Researcher: The target is pyrroline-5-carboxylate reductase from Enterobacteriaceae: MEKKIGFIGCGNMGKAILGGLIASGQVLPGQIWVYTPSPDKVAALHDQYGINAAQNAQEVAQIADIVFGAVKPGIMVKVLSEISSSLNKDSLVVSIAAGVTLDQLARALGHDRKIIRAMPNTPSLVNAGMTSVTPNALVNAGRYS

The starting antibody Fv, with heavy (HC) and light (LC) chains each numbered sequentially, is: VH: QVQLQESGPGLVKPSETLSLTCTVSGFSLSNFDLHWVRQAPGKGLEWLGVIENDDDTDYNTPFTSRLTISVDTSKNQFSLKLSSVTAADTAVYYCARLLAPDGDHWGQGTLVTVSS VL: EIVLTQSPDFQSVTPKEKVTITCRASQSVINDLHWYQQKPDQSPKLLIKHATKLVSGIPSRFSGSGSGTDFTLTINSLEAEDAATYYCQQSLIDPWTFGQGTKLEIK

Computed backbone of the complex, before any changes:
Amino acid sequence: MEKKIGFIGCGNMGKAILGGLIASGQVLPGQIWVYTPSPDKVAALHDQYGINAAQNAQEVAQIADIVFGAVKPGIMVKVLSEISSSLNKDSLVVSIAAGVTLDQLARALGHDRKIIRAMPNTPSLVNAGMTSVTPNALVNAGRYS
Amino acid sequence: QVQLQESGPGLVKPSETLSLTCTVSGFSLSNFDLHWVRQAPGKGLEWLGVIENDDDTDYNTPFTSRLTISVDTSKNQFSLKLSSVTAADTAVYYCARLLAPDGDHWGQGTLVTVSS
Amino acid sequence: EIVLTQSPDFQSVTPKEKVTITCRASQSVINDLHWYQQKPDQSPKLLIKHATKLVSGIPSRFSGSGSGTDFTLTINSLEAEDAATYYCQQSLIDPWTFGQGTKLEIK
Repeated sequence: MEKKIGFIGCGNMGKAILGGLIASGQVLPGQIWVYTPSPDKVAALHDQYGINAAQNAQEVAQIADIVFGAVKPGIMVKVLSEISSSLNKDSLVVSIAAGVTLDQLARALGHDRKIIRAMPNTPSLVNAGMTSVTPNALVNAGRYS
Repeated sequence: QVQLQESGPGLVKPSETLSLTCTVSGFSLSNFDLHWVRQAPGKGLEWLGVIENDDDTDYNTPFTSRLTISVDTSKNQFSLKLSSVTAADTAVYYCARLLAPDGDHWGQGTLVTVSS
Repeated sequence: EIVLTQSPDFQSVTPKEKVTITCRASQSVINDLHWYQQKPDQSPKLLIKHATKLVSGIPSRFSGSGSGTDFTLTINSLEAEDAATYYCQQSLIDPWTFGQGTKLEIK
């Protein structure tokens, strides 16, 4: 199954996950959409990896099956609230922000949303992607449907 | 063409604040991230921090308590302030746009000496 | 923080020889590794970006290779104007870091 993967923001951890996913061969660059408010950063990622540069965060939310929230913890809830109505019905949101709880994420995205908190170890992410996740109850229930 | 030029005092006393300005021409400040890099005499390059397009900043760990990077778009200027300086802060200071699609843009650098 | 260690620290070289400089990262930087040249009293100049991509206007005698933790800058047929200090730099993880530098001198 070919999943479309989105990044809203791309700070340190976001960039490590993006690079790690591509280097592992788990996803192709054409499956990935990225938006950051820094034009230099998104252009550099496109030049480096060949990912799709999105024009705004709503484009990422509308396209992706899996959306990584990769902004700073202090703005995570605000950013996710702003794009929540643009998300596909069955999309999964993965937060990589330290200190943002599943409850905070669920308030921003809706309690029906599939949400994973990732607590990545930076060295592991660079080579292999994510090393740990904290799924919410909806993600676990969806595994049996 | 993008041009960057550092300016500020060449001599700063210990314990005072080092203050530098980077003037940008030929470019809109809303379109790139600006980095500060320094180099102590005879030593290597040290990244100090960045101010991003949305005025977000990130600083190298040893400087988080002393460093402020800011922008004044009305003057096409970025600023660096480093408080509580010591002789270890003597260096050439560069402002730069790094790894842009069209390559790097560096200022000429300005030497700041910290001495009593 | 990702530490970049260059080797050698210093090399005295003869024109037209092949020169290699290595950079080892303390953890993988994938291909977010870049090479700079700095001549005395000048700003650094980007030579190679993303490990292998030669920057426009840089002579083709410069090349880069490697990925992950081990990277090499190669100068094929050294010229006198290549006497300079060379730095590797990673941009994967903030803070961005530079190697300690490799000084090339002409014999």

Modeller: All structures and outcomes here are computed predictions, untested by experiment.

Researcher: The first round is E to D at HC position 52, where glutamate forms a salt bridge with target K41. Does the variant bind more tightly or more loosely?

Modeller: More loosely, by prediction, so the start remains the reference. No reliable pose emerges, but aspartate keeps the charge and may simply be too short to reach K41 well.

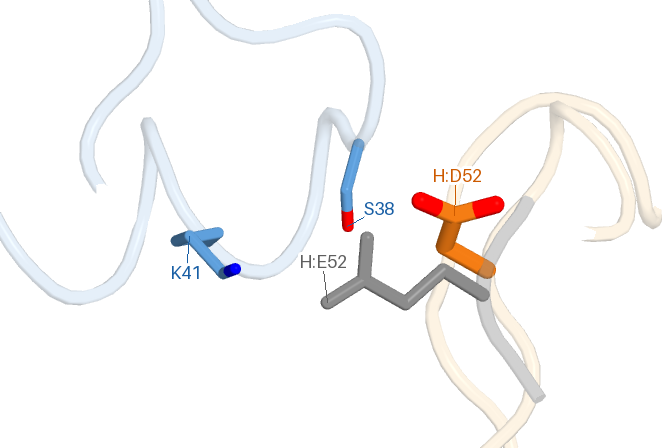
E to D at HC position 52, with the old side chain gray, the new one orange, and target S38 and K41 blue. Dashes in these pictures mark polar contacts in a single prediction; a bond that most other predictions lack is treated as absent in the text.

Researcher: LC D94 rests against target N12 and makes a backbone hydrogen bond with it. What would you expect from D to Y at position 94?

Modeller: Expect weaker binding, likely. The variant's placement is uncertain; either the ring's bulk or the lost charge could be responsible.

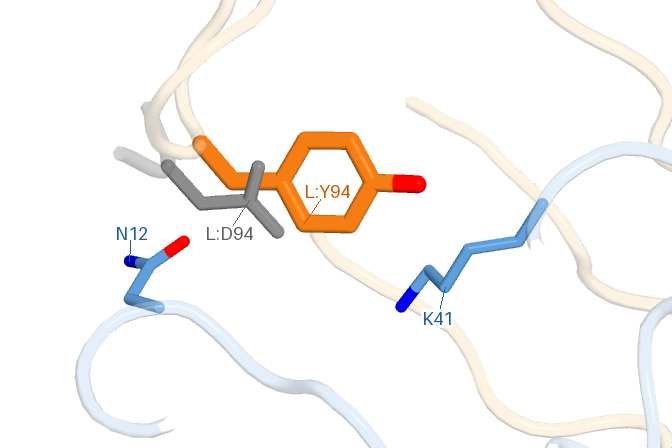
D to Y at LC position 94, with target N12 and K41.

Researcher: HC F32 only grazes target D40. Explain what F to S at position 32 does.

Modeller: It enhances predicted binding and becomes the reference. Serine also makes little contact with D40, but neighbouring HC D33 now packs against that residue. Removing the ring may let the loop settle closer.

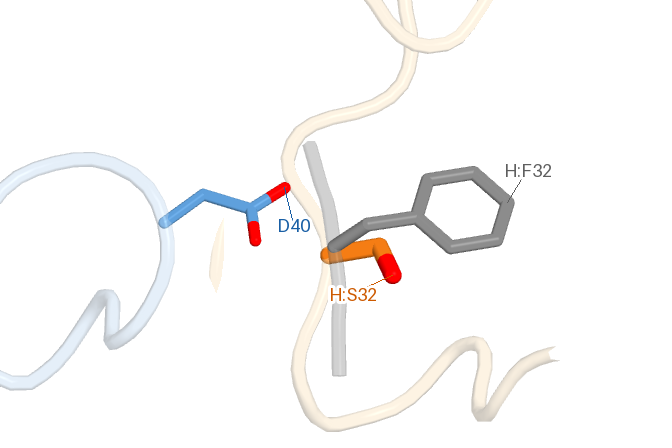
F to S at HC position 32, with target D40.

Researcher: HC N31 lies against target P39. Would N to L at position 31 be preferred over the reference?

Modeller: No; neither is predicted to bind better, so asparagine stays. Leucine still meets P39, which seems to accept either side chain. Packing is lost between HC D33 and target D40, and between LC I30 and target V126, without evident cost.

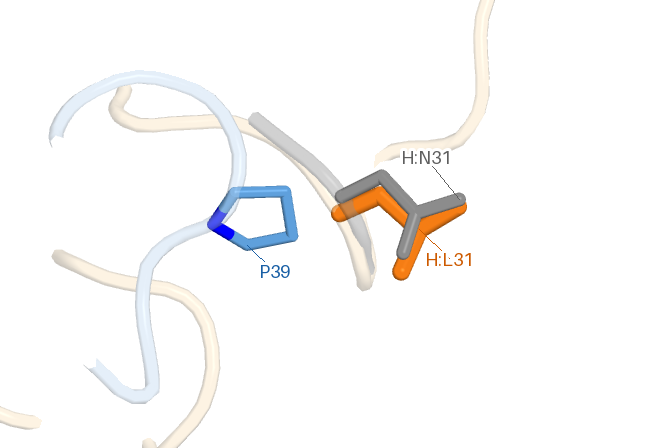
N to L at HC position 31, with target P39.

Researcher: LC K49, a framework residue, forms a salt bridge with target D47. Does K to Y at position 49 hurt or help?

Modeller: It hurts predicted binding badly. There is no dependable pose to inspect, but tyrosine cannot supply the positive charge, and its ring may crowd the site.

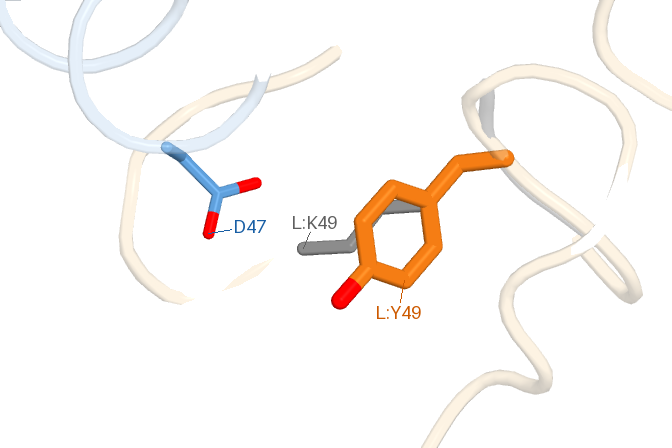
K to Y at LC position 49, laid onto the reference's pose, with target D47.

Researcher: With K to R at LC position 49, replacing that same partner of target D47, is binding tighter or looser?

Modeller: Looser than the reference, as modelled, and the geometry is unresolved. Charge alone appears insufficient: arginine's broad, flat tip may fit less well than lysine's compact amine.

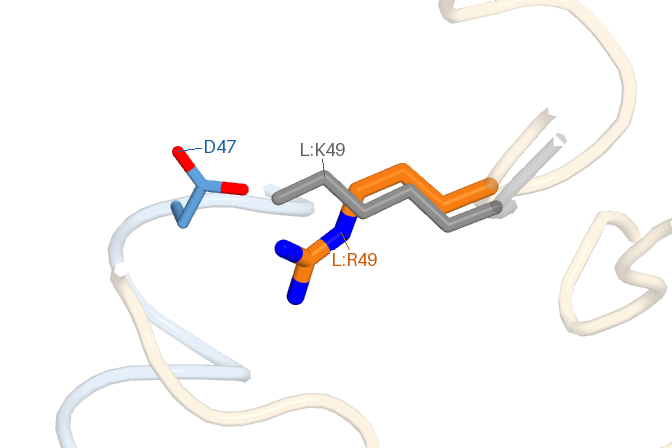
K to R at LC position 49, with target D47.

Researcher: LC N31 hydrogen-bonds to target Q48. What should I expect from N to D at position 31?

Modeller: Expect weaker binding, probably. The new contacts cannot be placed with confidence. Aspartate gives up a hydrogen-bond donor and adds negative charge beside LC D32, either of which could be unfavorable.

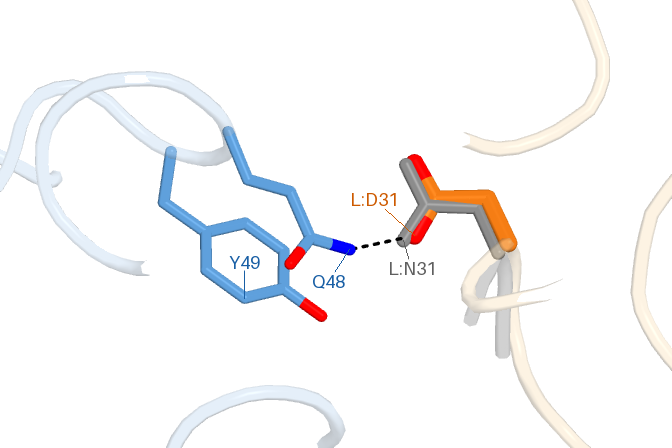
N to D at LC position 31, with target Q48 and Y49.

Researcher: LC D32 also hydrogen-bonds to target Q48. What does D to S at position 32 do?

Modeller: It greatly enhances computed binding and is carried forward. Serine keeps the Q48 bond, while LC H50 gains packing against target D47 and LC D94 gains a salt bridge with target K15. A small neutral hydroxyl probably serves Q48 without the cost of stripping water from a charge.

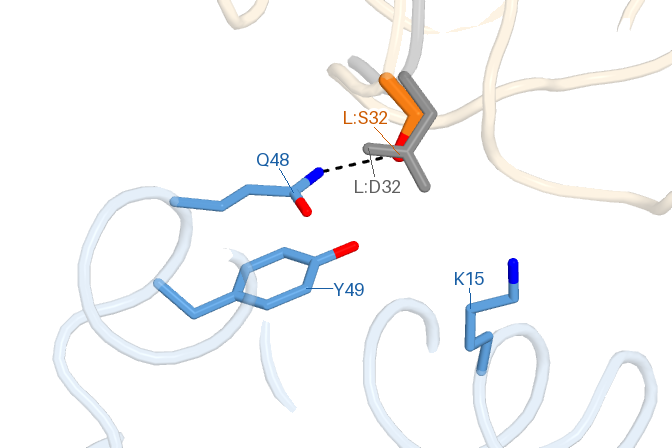
D to S at LC position 32, with target K15, Q48 and Y49.

Researcher: HC N53 touches target P37 and hydrogen-bonds to its backbone. Would N to H at position 53 be preferred?

Modeller: No, the reference is predicted to bind better. Histidine keeps the packing but loses the hydrogen bond, suggesting that its ring cannot position a donor as asparagine's amide does.

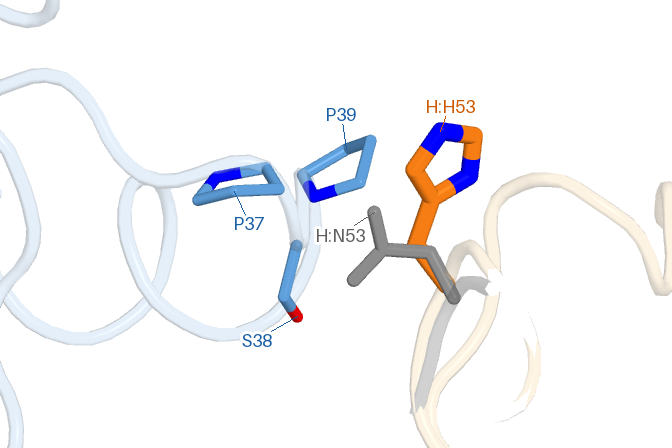
N to H at HC position 53, with target P37, S38 and P39.

Researcher: Back at the salt bridge with target D47, say whether K to N at LC position 49 hurts or helps.

Modeller: It hurts, in the predictions. Asparagine finds no lasting target contact, and LC H50 loses its packing against D47. Taken with tyrosine and arginine, this suggests the site needs lysine's charge, reach and shape together.

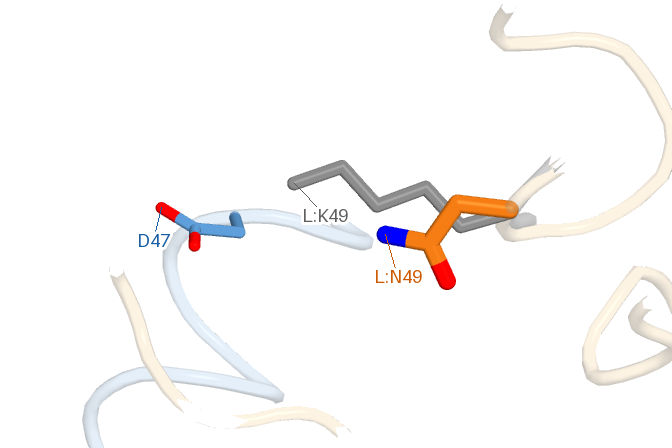
K to N at LC position 49, with target D47.

Researcher: HC R97 forms a salt bridge with target D40. Does R to N at position 97 tighten or loosen binding?

Modeller: Predicted binding is far looser. No trustworthy pose results, but a short, neutral amide cannot replace the salt bridge, which probably anchors this part of the interface.

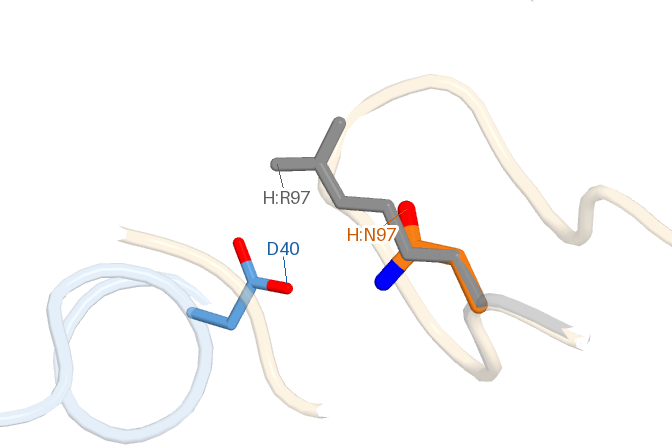
R to N at HC position 97, laid onto the reference's pose, with target D40.

Researcher: HC D33 hydrogen-bonds to target S38. It also presses against target D40, despite their like charges, and makes a backbone hydrogen bond with it. What would you expect from D to Y at position 33?

Modeller: Expect much weaker binding. The pose is uncertain, but the ring's bulk and possible loss of the S38 bond may outweigh any relief from repulsion.

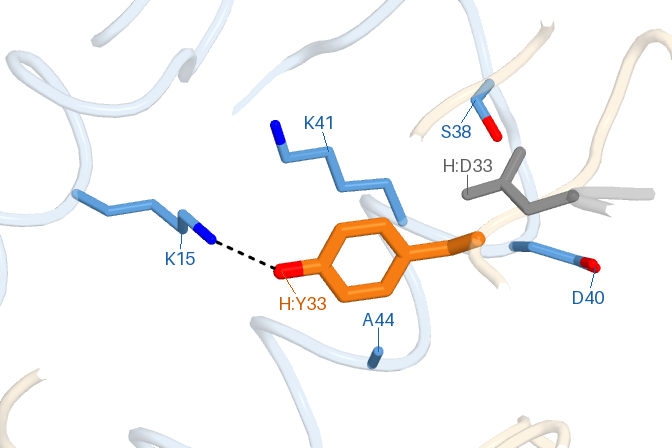
D to Y at HC position 33, with target K15, S38, D40, K41 and A44.

Researcher: LC N31 now both packs against and hydrogen-bonds to target Q48. Explain the effect of N to T at position 31.

Modeller: It enhances modelled binding, giving a new reference. Threonine keeps the hydrogen bond, and LC K53 gains one to Q48's backbone, although LC D94 loses its salt bridge with target K15. Unlike aspartate, threonine is a neutral donor, and its compact shape may suit this spot better than asparagine's.

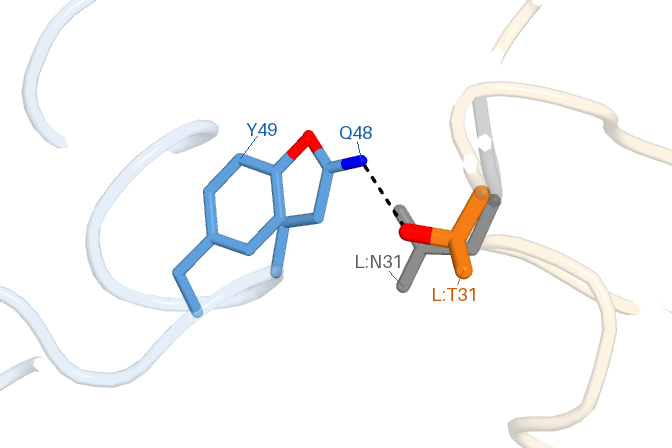
N to T at LC position 31, with target Q48 and Y49.

Researcher: HC A100 just brushes target D40. Would A to T at position 100 be preferred?

Modeller: No; predicted binding is about equal, so alanine stays. Threonine only skims target D40 and D47, and HC P101 gains contact with D47. The position seems too loosely engaged for this mutation to matter.

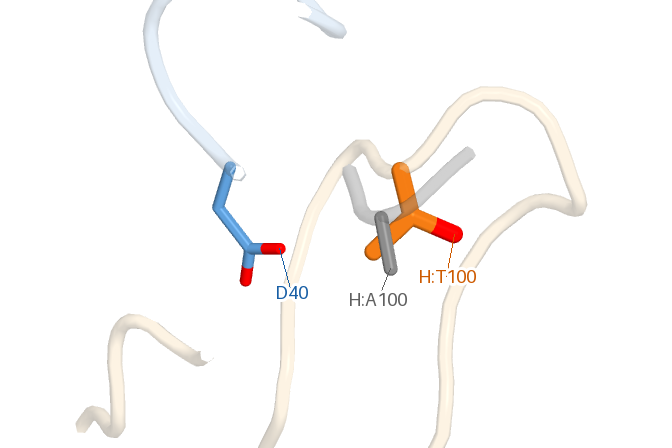
A to T at HC position 100, with target D40.

Researcher: Which design ranks best overall?

Modeller: The one combining F to S at HC position 32, D to S at LC position 32 and N to T at LC position 31. It is predicted to bind far better than the start, with a confidently modelled interface.

Its sequence is: VH: QVQLQESGPGLVKPSETLSLTCTVSGFSLSNSDLHWVRQAPGKGLEWLGVIENDDDTDYNTPFTSRLTISVDTSKNQFSLKLSSVTAADTAVYYCARLLAPDGDHWGQGTLVTVSS VL: EIVLTQSPDFQSVTPKEKVTITCRASQSVITSLHWYQQKPDQSPKLLIKHATKLVSGIPSRFSGSGSGTDFTLTINSLEAEDAATYYCQQSLIDPWTFGQGTKLEIK

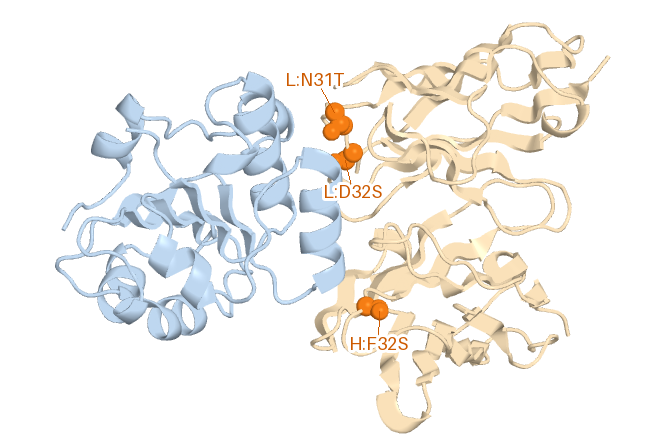
The final complex, with the target pale blue, the binder pale orange, and side chains differing from the start as orange spheres.

Researcher: What does this target want from a binder?

Modeller: The predictions favor well-fitted charge pairs: HC E52 with target K41, HC R97 with target D40, and LC K49 with target D47. They also favor short polar side chains, with HC D33 bonding to target S38 and HC N53 to target P37's backbone. Facing target Q48, small neutral hydroxyls do best among the residues tried at LC positions 31 and 32, and serine also outranks phenylalanine at HC position 32.

HC D56 pairs with target K72, and LC residues 91 to 94 lie along target N12 and K15, though of these binder positions only 94 is probed.

The predictions disfavor aspartate at LC position 31 or 32, and tyrosine at HC position 33 or LC position 49 or 94. They also argue against changing the length or shape of the salt-bridging side chains at HC position 52 and LC position 49, even when the charge is kept.